Side-chain fit along an exposed strand of cysteine dioxygenase

An exposed β-strand offers a binder backbone hydrogen bonds, but almost any strand can supply those, so recognition also depends on the side chains around them. This site on a bacterial cysteine dioxygenase mixes hydrophobic and charged groups along a strand and its neighbouring loops, and a 65-residue minibinder has to accommodate both. All structures and changes in binding described here come from computation, with no laboratory measurement.

Target sequence: MNTFIKSLKKYSILNFPVNEVSTFIMESDIQKYNLAKYEHFSKKMYTRNRIYKDDHFEILLLCWLPNQMAPIHGHEGEKCWFKVLNGSLEICNYSLQSTNPLSLILNEKIDASIGYVDGPADIHSIKNCSQDPVSTLHIYTKPYDTCAVYDLKKKRIDRLKMLYHSIDGKLC

Starting binder: GRKRYIVALATPAEAQGQLDRFRASGKFTEKTLQAMARQVARVKRQARDPDEQIPFIVELDPADN

Modelled complex:
Amino acid sequence: MNTFIKSLKKYSILNFPVNEVSTFIMESDIQKYNLAKYEHFSKKMYTRNRIYKDDHFEILLLCWLPNQMAPIHGHEGEKCWFKVLNGSLEICNYSLQSTNPLSLILNEKIDASIGYVDGPADIHSIKNCSQDPVSTLHIYTKPYDTCAVYDLKKKRIDRLKMLYHSIDGKLC
Amino acid sequence: GRKRYIVALATPAEAQGQLDRFRASGKFTEKTLQAMARQVARVKRQARDPDEQIPFIVELDPADN
């Protein structure tokens, strides 16, 4: 993990060049790191477990029980990558068509399995459609506390405050 | 190529309004407009009342942006 963080710190100086960072994440053998202390599941919803944070980026482990989902959301103009560490997820990538009335373009629907790297994402949704728990490693540039949620039913864009389930393996 | 879709939830009136706006914009091919018209017809058939929202999923012509 320390080598992974050190490399991302170097990329942060370069403002996270997309192709280089994506290739780095794809080629990283994250499976060799012991992430067990960060792995926390909740029956209420998927969890955000913070591994590392500085002023330039954060690294989270997200844990998804079957049928848990992140709704359609944006990343505040920042870059988000994630890597599937086990199992499989459904990922939908969108772009904004119109705000009034609210409509999106679904650009890609992906059945992602172990080792798949998504990003840099803008608007997406994520769902564990499998029968098994899933973990994903996320890299967010310039950490933010809230995100836009695109609610197609209510035809509005809401603000969602994003909370950590754990920090350094300790429940919040 | 991957297929792209305009996605929304729409009542019958909202679906018709979206088609009217798309036609007026001049920004979409006839293939996209025909796909949207089929979705408008589907929404009108499936809705049990005027306020029911139905998935409105329009396949974009690859030629449209």
């Amino acid at each position: 993990m320390n080598t992974f963080i050190k490399s991302l710190k170097k990329y942060s100086i370069l403002n996270f060049p997309v192709n280089e960072v994506s290739t780095f994440i794809m080629e990283s053998d994250i499976q060799k790191y012991n992430l067990a202390k960060y792995e926390h599941f909740s029956k209420k919803m998927y969890t955000r477990n913070r591994i590392y944070k500085d002023d330039h980026f954060e690294i989270l482990l997200l844990c998804w029980l079957p049928n848990q989902m992140a709704p359609i959301h944006g990343h505040e103009g920042e870059k988000c990558w994630f890597k599937v560490l086990n199992g499989s997820l459904e990922i939908c990538n969108y772009s904004l068509q119109s705000t009034n009335p609210l409509s999106l373009i679904l650009n890609e629907k992906i059945d992602a399995s172990i080792g798949y790297v998504d990003g840099p994402a803008d608007i997406h949704s994520i769902k564990n459609c499998s029968q098994d728990p899933v973990s994903t490693l996320h890299i967010y540039t310039k950490p933010y506390d809230t995100c836009a949620v695109y609610d197609l039913k209510k035809k509005r864009i809401d603000r969602l405050k994003m909370l950590y389930h754990s920090i350094d393996g300790k429940l919040c | 190529g991957r297929k792209r879709y305009i996605v929304a939830l729409a009542t019958p009136a909202e679906a018709q309004g979206q088609l009217d706006r798309f036609r007026a914009s001049g920004k979409f091919t006839e293939k996209t407009l025909q796909a949207m018209a089929r979705q408008v017809a589907r929404v009108k058939r499936q809705a049990r009342d005027p306020d029911e929202q139905i998935p409105f999923i329009v396949e974009l012509d690859p030629a449209d942006n």

In the starting model, binder Tyr5 and Val7 pair through their backbones with target Leu106 and Leu104. Binder Arg2 forms a salt bridge with target Glu108, and binder Glu14 forms one with target Lys155. Each round makes a substitution in the reference, the best design so far, and is judged against it.

The first round is Glu14→Asp, in the binder's first helix, where the glutamate lies against target Lys155 as well as pairing with its charge. Predicted binding is reduced. Aspartate keeps the salt bridge but loses the packing, probably because it is one methylene shorter.

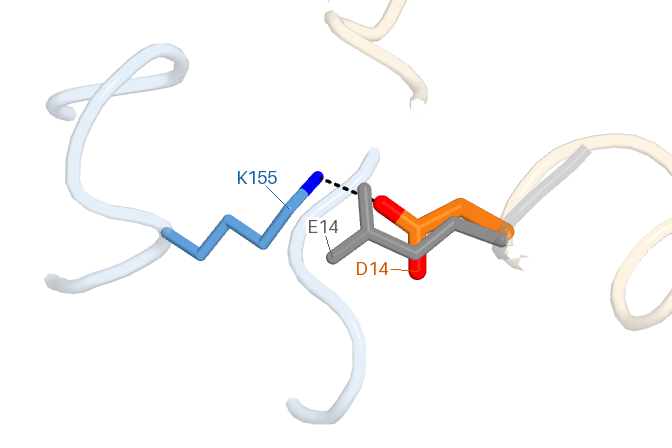
Glu14→Asp beside target Lys155, with the old side chain in gray, the new one in orange and target residues in blue. Each close-up shows one of several predicted models, with close polar atoms joined by dashes; a bond that most other predictions lack is treated as absent in the text.

Val7→Leu alters a residue of the binder's first strand that nestles against target Tyr94 and Leu104. The substitution is predicted to be deleterious. The backbone pairing and the Tyr94 contact survive, but packing with Leu104 does not. Valine's compact, β-branched shape likely suits both the strand and this space better.

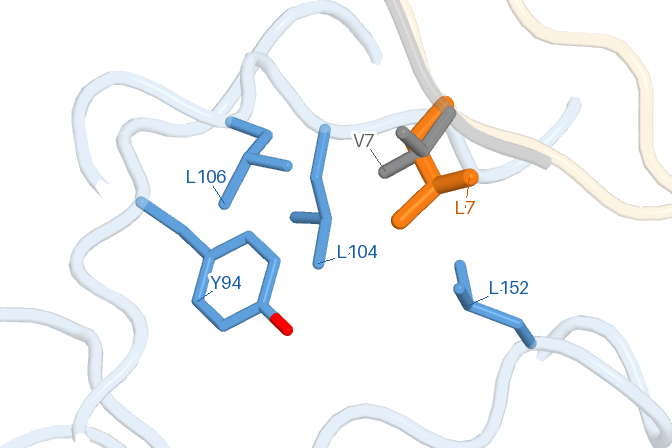
Val7→Leu among target Tyr94, Leu104, Leu106 and Leu152.

Leu60→Ile changes a binder loop residue resting on target Ile105. Predicted binding is essentially unchanged, and the reference stays. Isoleucine makes the same contact, suggesting that either branching pattern serves at this size.

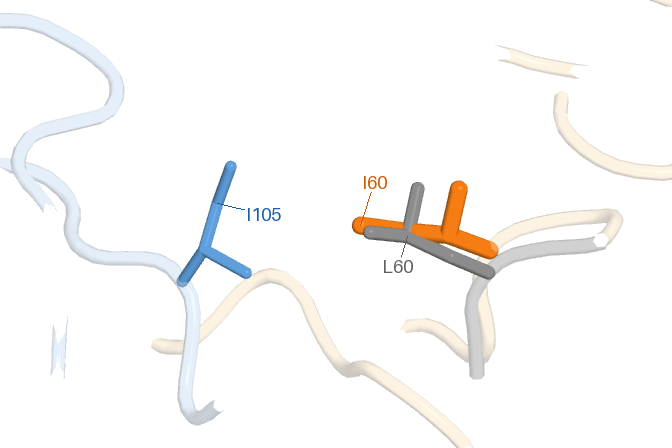
Leu60→Ile next to target Ile105.

Arg4→Tyr replaces a loop arginine that only grazes target Ile105, Leu106 and Asn107. The variant is predicted to bind far worse. The model cannot place it on the target with confidence, so there are no reliable contacts from which to explain the loss.

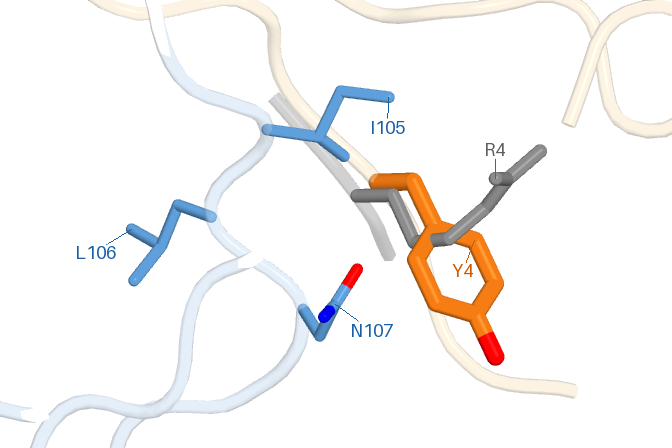
Arg4→Tyr near target Ile105, Leu106 and Asn107.

Leu9→Tyr falls in the binder's first strand, where leucine contacts target Leu152 and Lys153 and its backbone hydrogen-bonds to target Lys155. The result is a large predicted gain, and this design becomes the reference. Tyrosine keeps both packing partners, though not the hydrogen bond. Elsewhere, binder Val7 now reaches target Leu152 and binder Gln53 hydrogen-bonds to Lys155, while binder Glu14 stops packing against Lys155 and binder Arg21 leaves target Pro101. The broad ring plausibly covers the leucine and the lysine's hydrocarbon stem better, shifting how the binder sits.

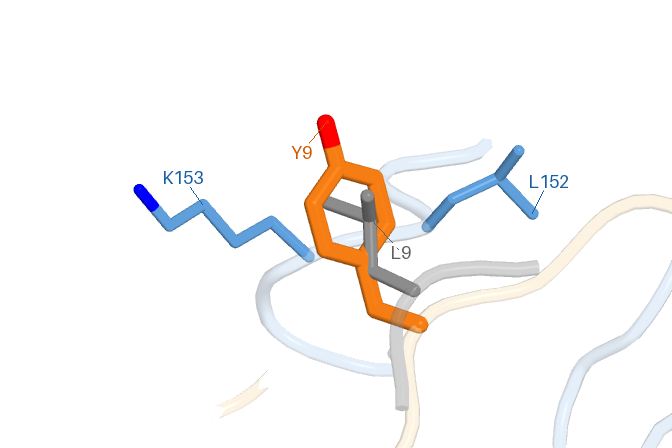
Leu9→Tyr against target Leu152 and Lys153.

Gln53→Thr removes a loop glutamine that hydrogen-bonds to target Lys155 and to the backbone of target Lys153. Predicted binding is improved, and Thr53 joins Tyr9 in the reference. Threonine gives up those bonds and simply leans against Lys155. Exposed hydrogen bonds compete with water, so they may not have repaid the cost of immobilizing a long side chain.

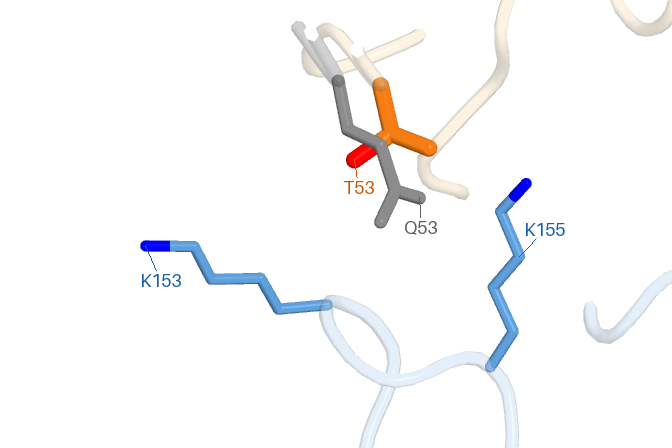
Gln53→Thr beside target Lys153 and Lys155.

Thr53→Pro revisits the same position and its contact with target Lys155. This is predicted to be neutral, and threonine is retained. Proline hardly reaches the lysine, which suggests that the previous gain owes more to having a compact residue here than to threonine's particular contact.

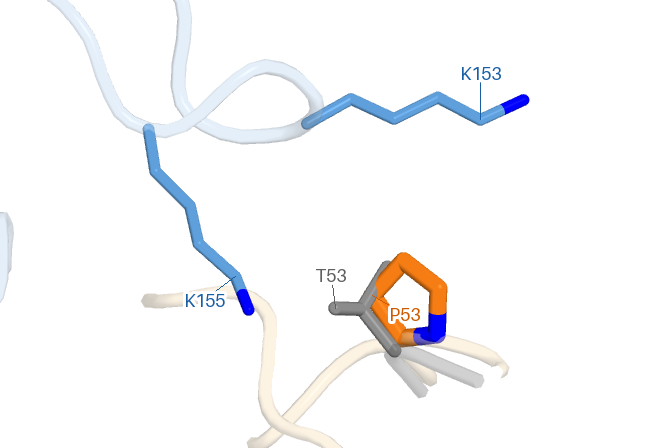
Thr53→Pro beside target Lys153 and Lys155.

Lys3→Thr shortens a binder loop residue in only glancing contact with target Leu106 and Asn107. The substitution is predicted to be tolerated, without displacing the reference. Threonine is just as peripheral, so neither length nor charge appears to matter much here.

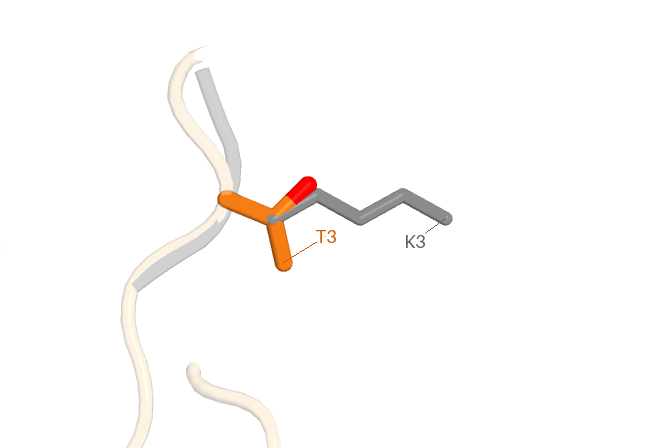
Lys3→Thr, with no target residue close enough to be drawn.

In Phe22→Trp, the outgoing ring belongs to the binder's first helix and just brushes target Gln97. A predicted loss follows, even though tryptophan makes fuller contact with Gln97. The contacts do not explain this, although the larger ring might disturb the binder's own packing.

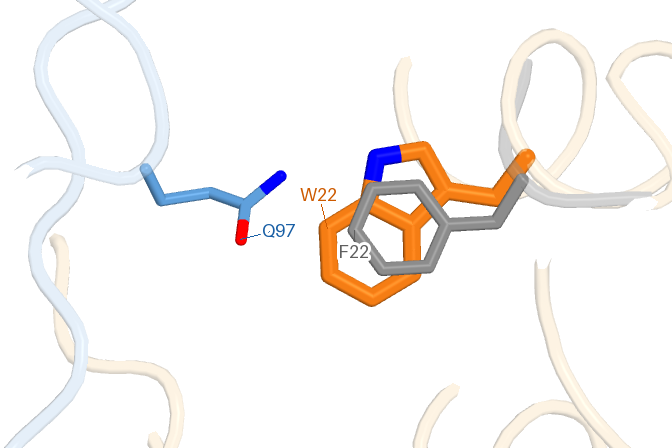
Phe22→Trp near target Gln97.

Gln18→Phe, a turn earlier in that helix, replaces a side chain that skims target Pro101 and Ser103. Predicted binding stays about level, so the reference keeps glutamine. The ring does settle against both residues, but this patch seems to offer little reward for added hydrophobic surface.

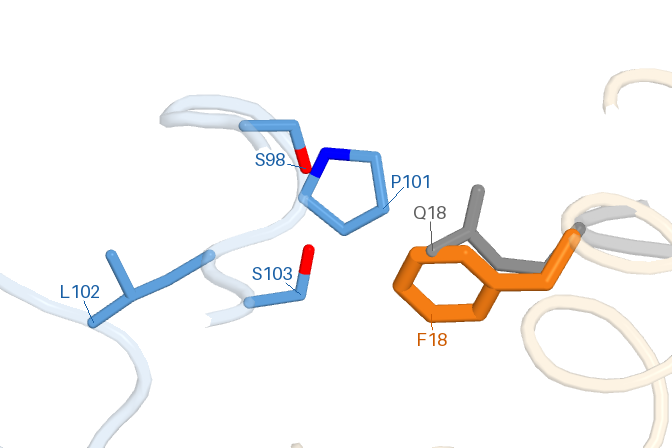
Gln18→Phe near target Ser98, Pro101, Leu102 and Ser103.

Leu60→Trp returns to the binder residue that covers target Ile105. It is predicted to be highly damaging. Despite its size, tryptophan nearly loses the contact. Since isoleucine was tolerated, the likely requirement is a medium aliphatic group, with the indole too bulky to take its place.

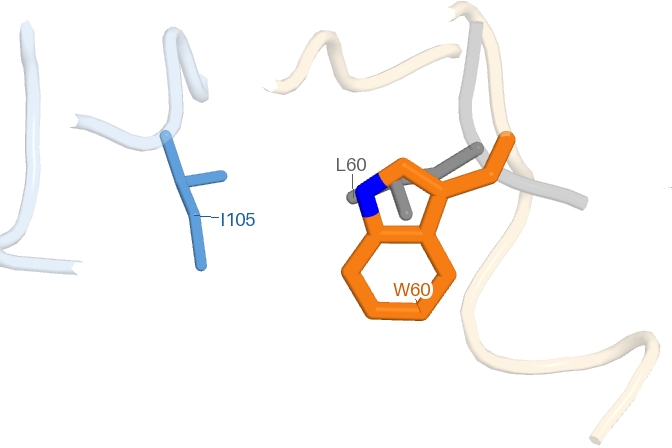
Leu60→Trp next to target Ile105.

Phe28→Leu trims a binder loop residue at the fringe of target Gln97. No appreciable change in binding is predicted, and the reference stands. Leucine has no persistent target contact, implying that the ring contributed little to the interface.

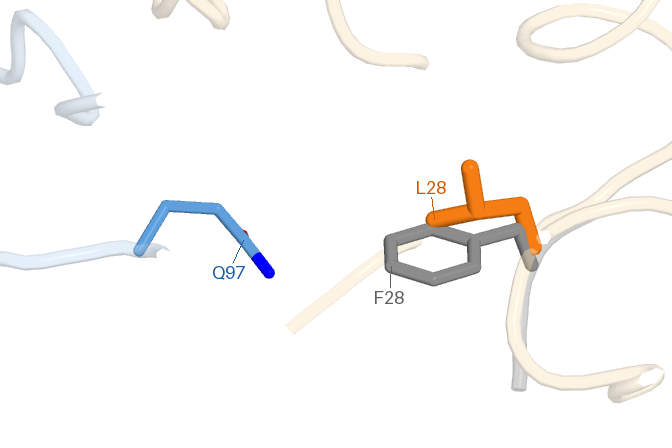
Phe28→Leu near target Gln97.

Arg4→Phe replaces an arginine that, in the current reference, lies along target Asn107. The variant is predicted to bind worse. Phenylalanine contacts both Ile105 and Asn107 on the target, and binder Arg2 gains a hydrogen bond to the Asn107 backbone, so the contacts do not account for the loss. Tyrosine also fared poorly in the starting design, hinting that this position prefers a flexible or charged side chain to a ring.

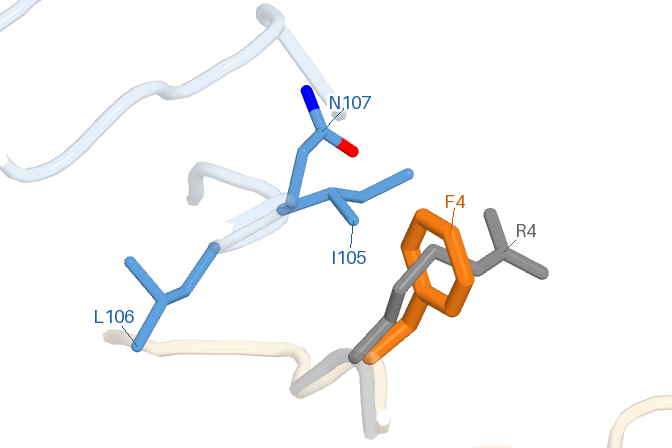
Arg4→Phe near target Ile105, Leu106 and Asn107.

Tyr9→Ser takes away the ring lying across target Leu152 and Lys153. Predicted binding is sharply reduced. Serine hydrogen-bonds to the Leu152 backbone but packs against neither residue, and a small polar contact seems a poor exchange for that buried surface.

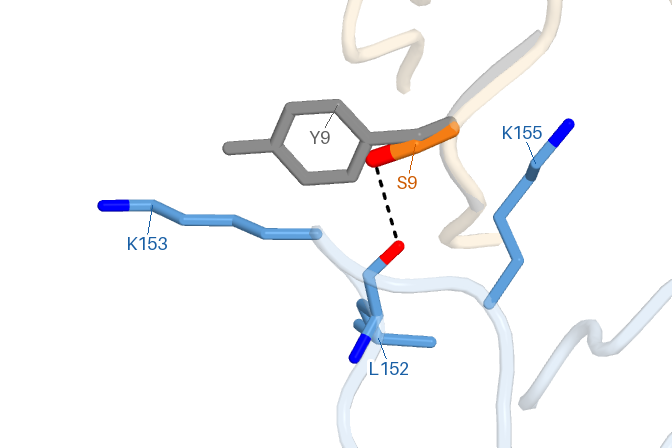
Tyr9→Ser near target Leu152, Lys153 and Lys155.

Tyr9→Leu restores the starting residue in place of that same ring over target Leu152 and Lys153, now with Thr53 present. The predicted loss is large. Leucine still contacts both, but binder Val7 no longer reaches Leu152. This mirrors the earlier gain and suggests that tyrosine helps seat the neighbouring strand residues in a way that hydrophobicity alone does not.

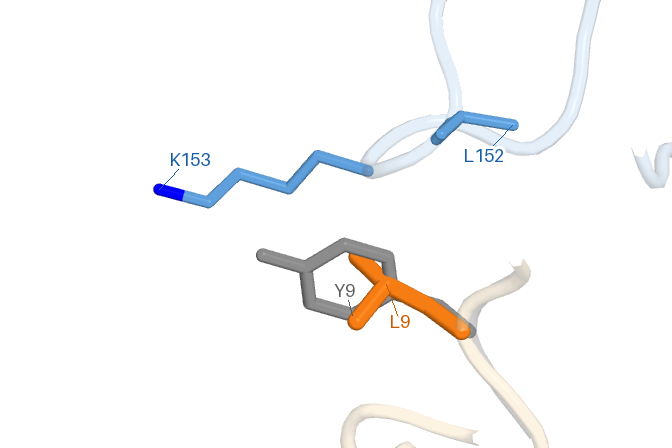
Tyr9→Leu against target Leu152 and Lys153.

Phe22→His puts a smaller, more polar ring where phenylalanine faintly meets target Gln97. The effect is predicted to be neutral, and phenylalanine stays. Histidine remains marginal, while binder Ile6 picks up a contact with Gln97. Taken with tryptophan, this points to a size limit more than a need for hydrophobicity.

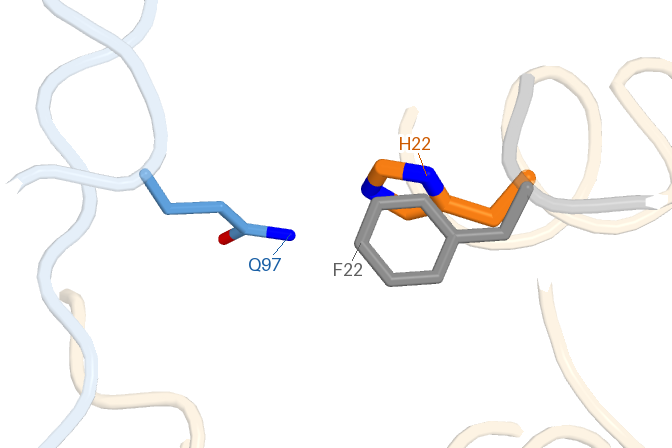
Phe22→His near target Gln97.

Ala8→Tyr enlarges a binder strand residue whose methyl group sits against target Ser103. The substitution is predicted to be strongly deleterious. Tyrosine contacts the same serine and finds no new partner. The contacts leave the cause open, but a ring may crowd the paired strands.

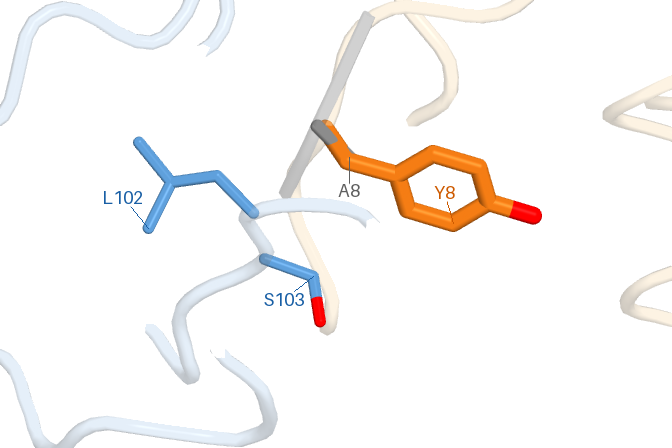
Ala8→Tyr beside target Leu102 and Ser103.

Ile6→Ser changes a binder strand residue lightly touching target Ser103, Leu104 and Ile105. Predicted binding is reduced, although serine forms a hydrogen bond with target Gln97. Isoleucine favors strand geometry and may support the binder's fold, which could outweigh the new bond.

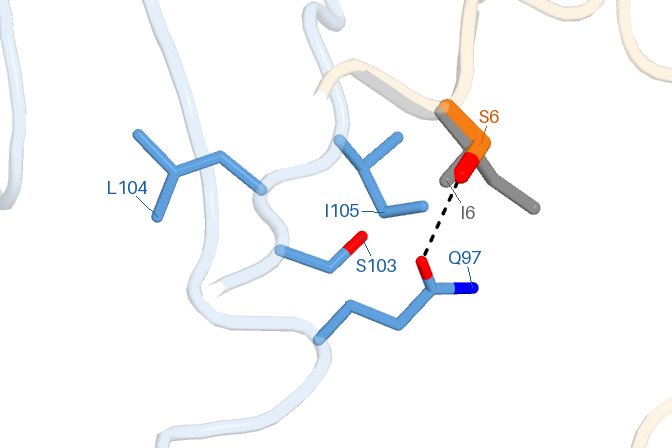
Ile6→Ser among target Gln97, Ser103, Leu104 and Ile105.

The best design overall carries Leu9→Tyr + Gln53→Thr. It is predicted to bind far better than the start, and its interface is modelled with confidence.

Final binder: GRKRYIVAYATPAEAQGQLDRFRASGKFTEKTLQAMARQVARVKRQARDPDETIPFIVELDPADN

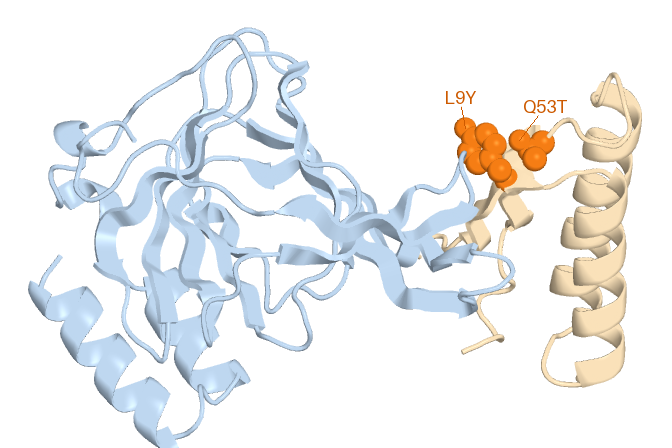
The final complex, with the target in pale blue, the binder in pale orange and the side chains that differ from the start as orange spheres.

For this target, the predictions favor a binder strand that pairs through Tyr5 and Val7 with target Leu106 and Leu104. Along it they favor isoleucine over serine at 6, compact valine at 7 against target Tyr94, Leu104 and Leu152, and a small residue at 8 facing target Ser103. The clearest benefit comes from tyrosine at 9, spanning target Leu152 and Lys153.

Around that strand, they favor a compact residue at binder position 53, leucine or isoleucine at 60 over target Ile105, and arginine at 4 beside target Asn107. Glutamate at 14 is preferred to aspartate opposite target Lys155, though this was compared only in the starting design. The salt bridge from binder Arg2 to target Glu108 persists but was never tested. Binder positions 3, 18 and 28 tolerate the changes tried. The predictions argue against aromatic rings at 4 and 8, tryptophan at 22 and 60, and trading well-fitted hydrophobic side chains for serine's hydrogen bonds.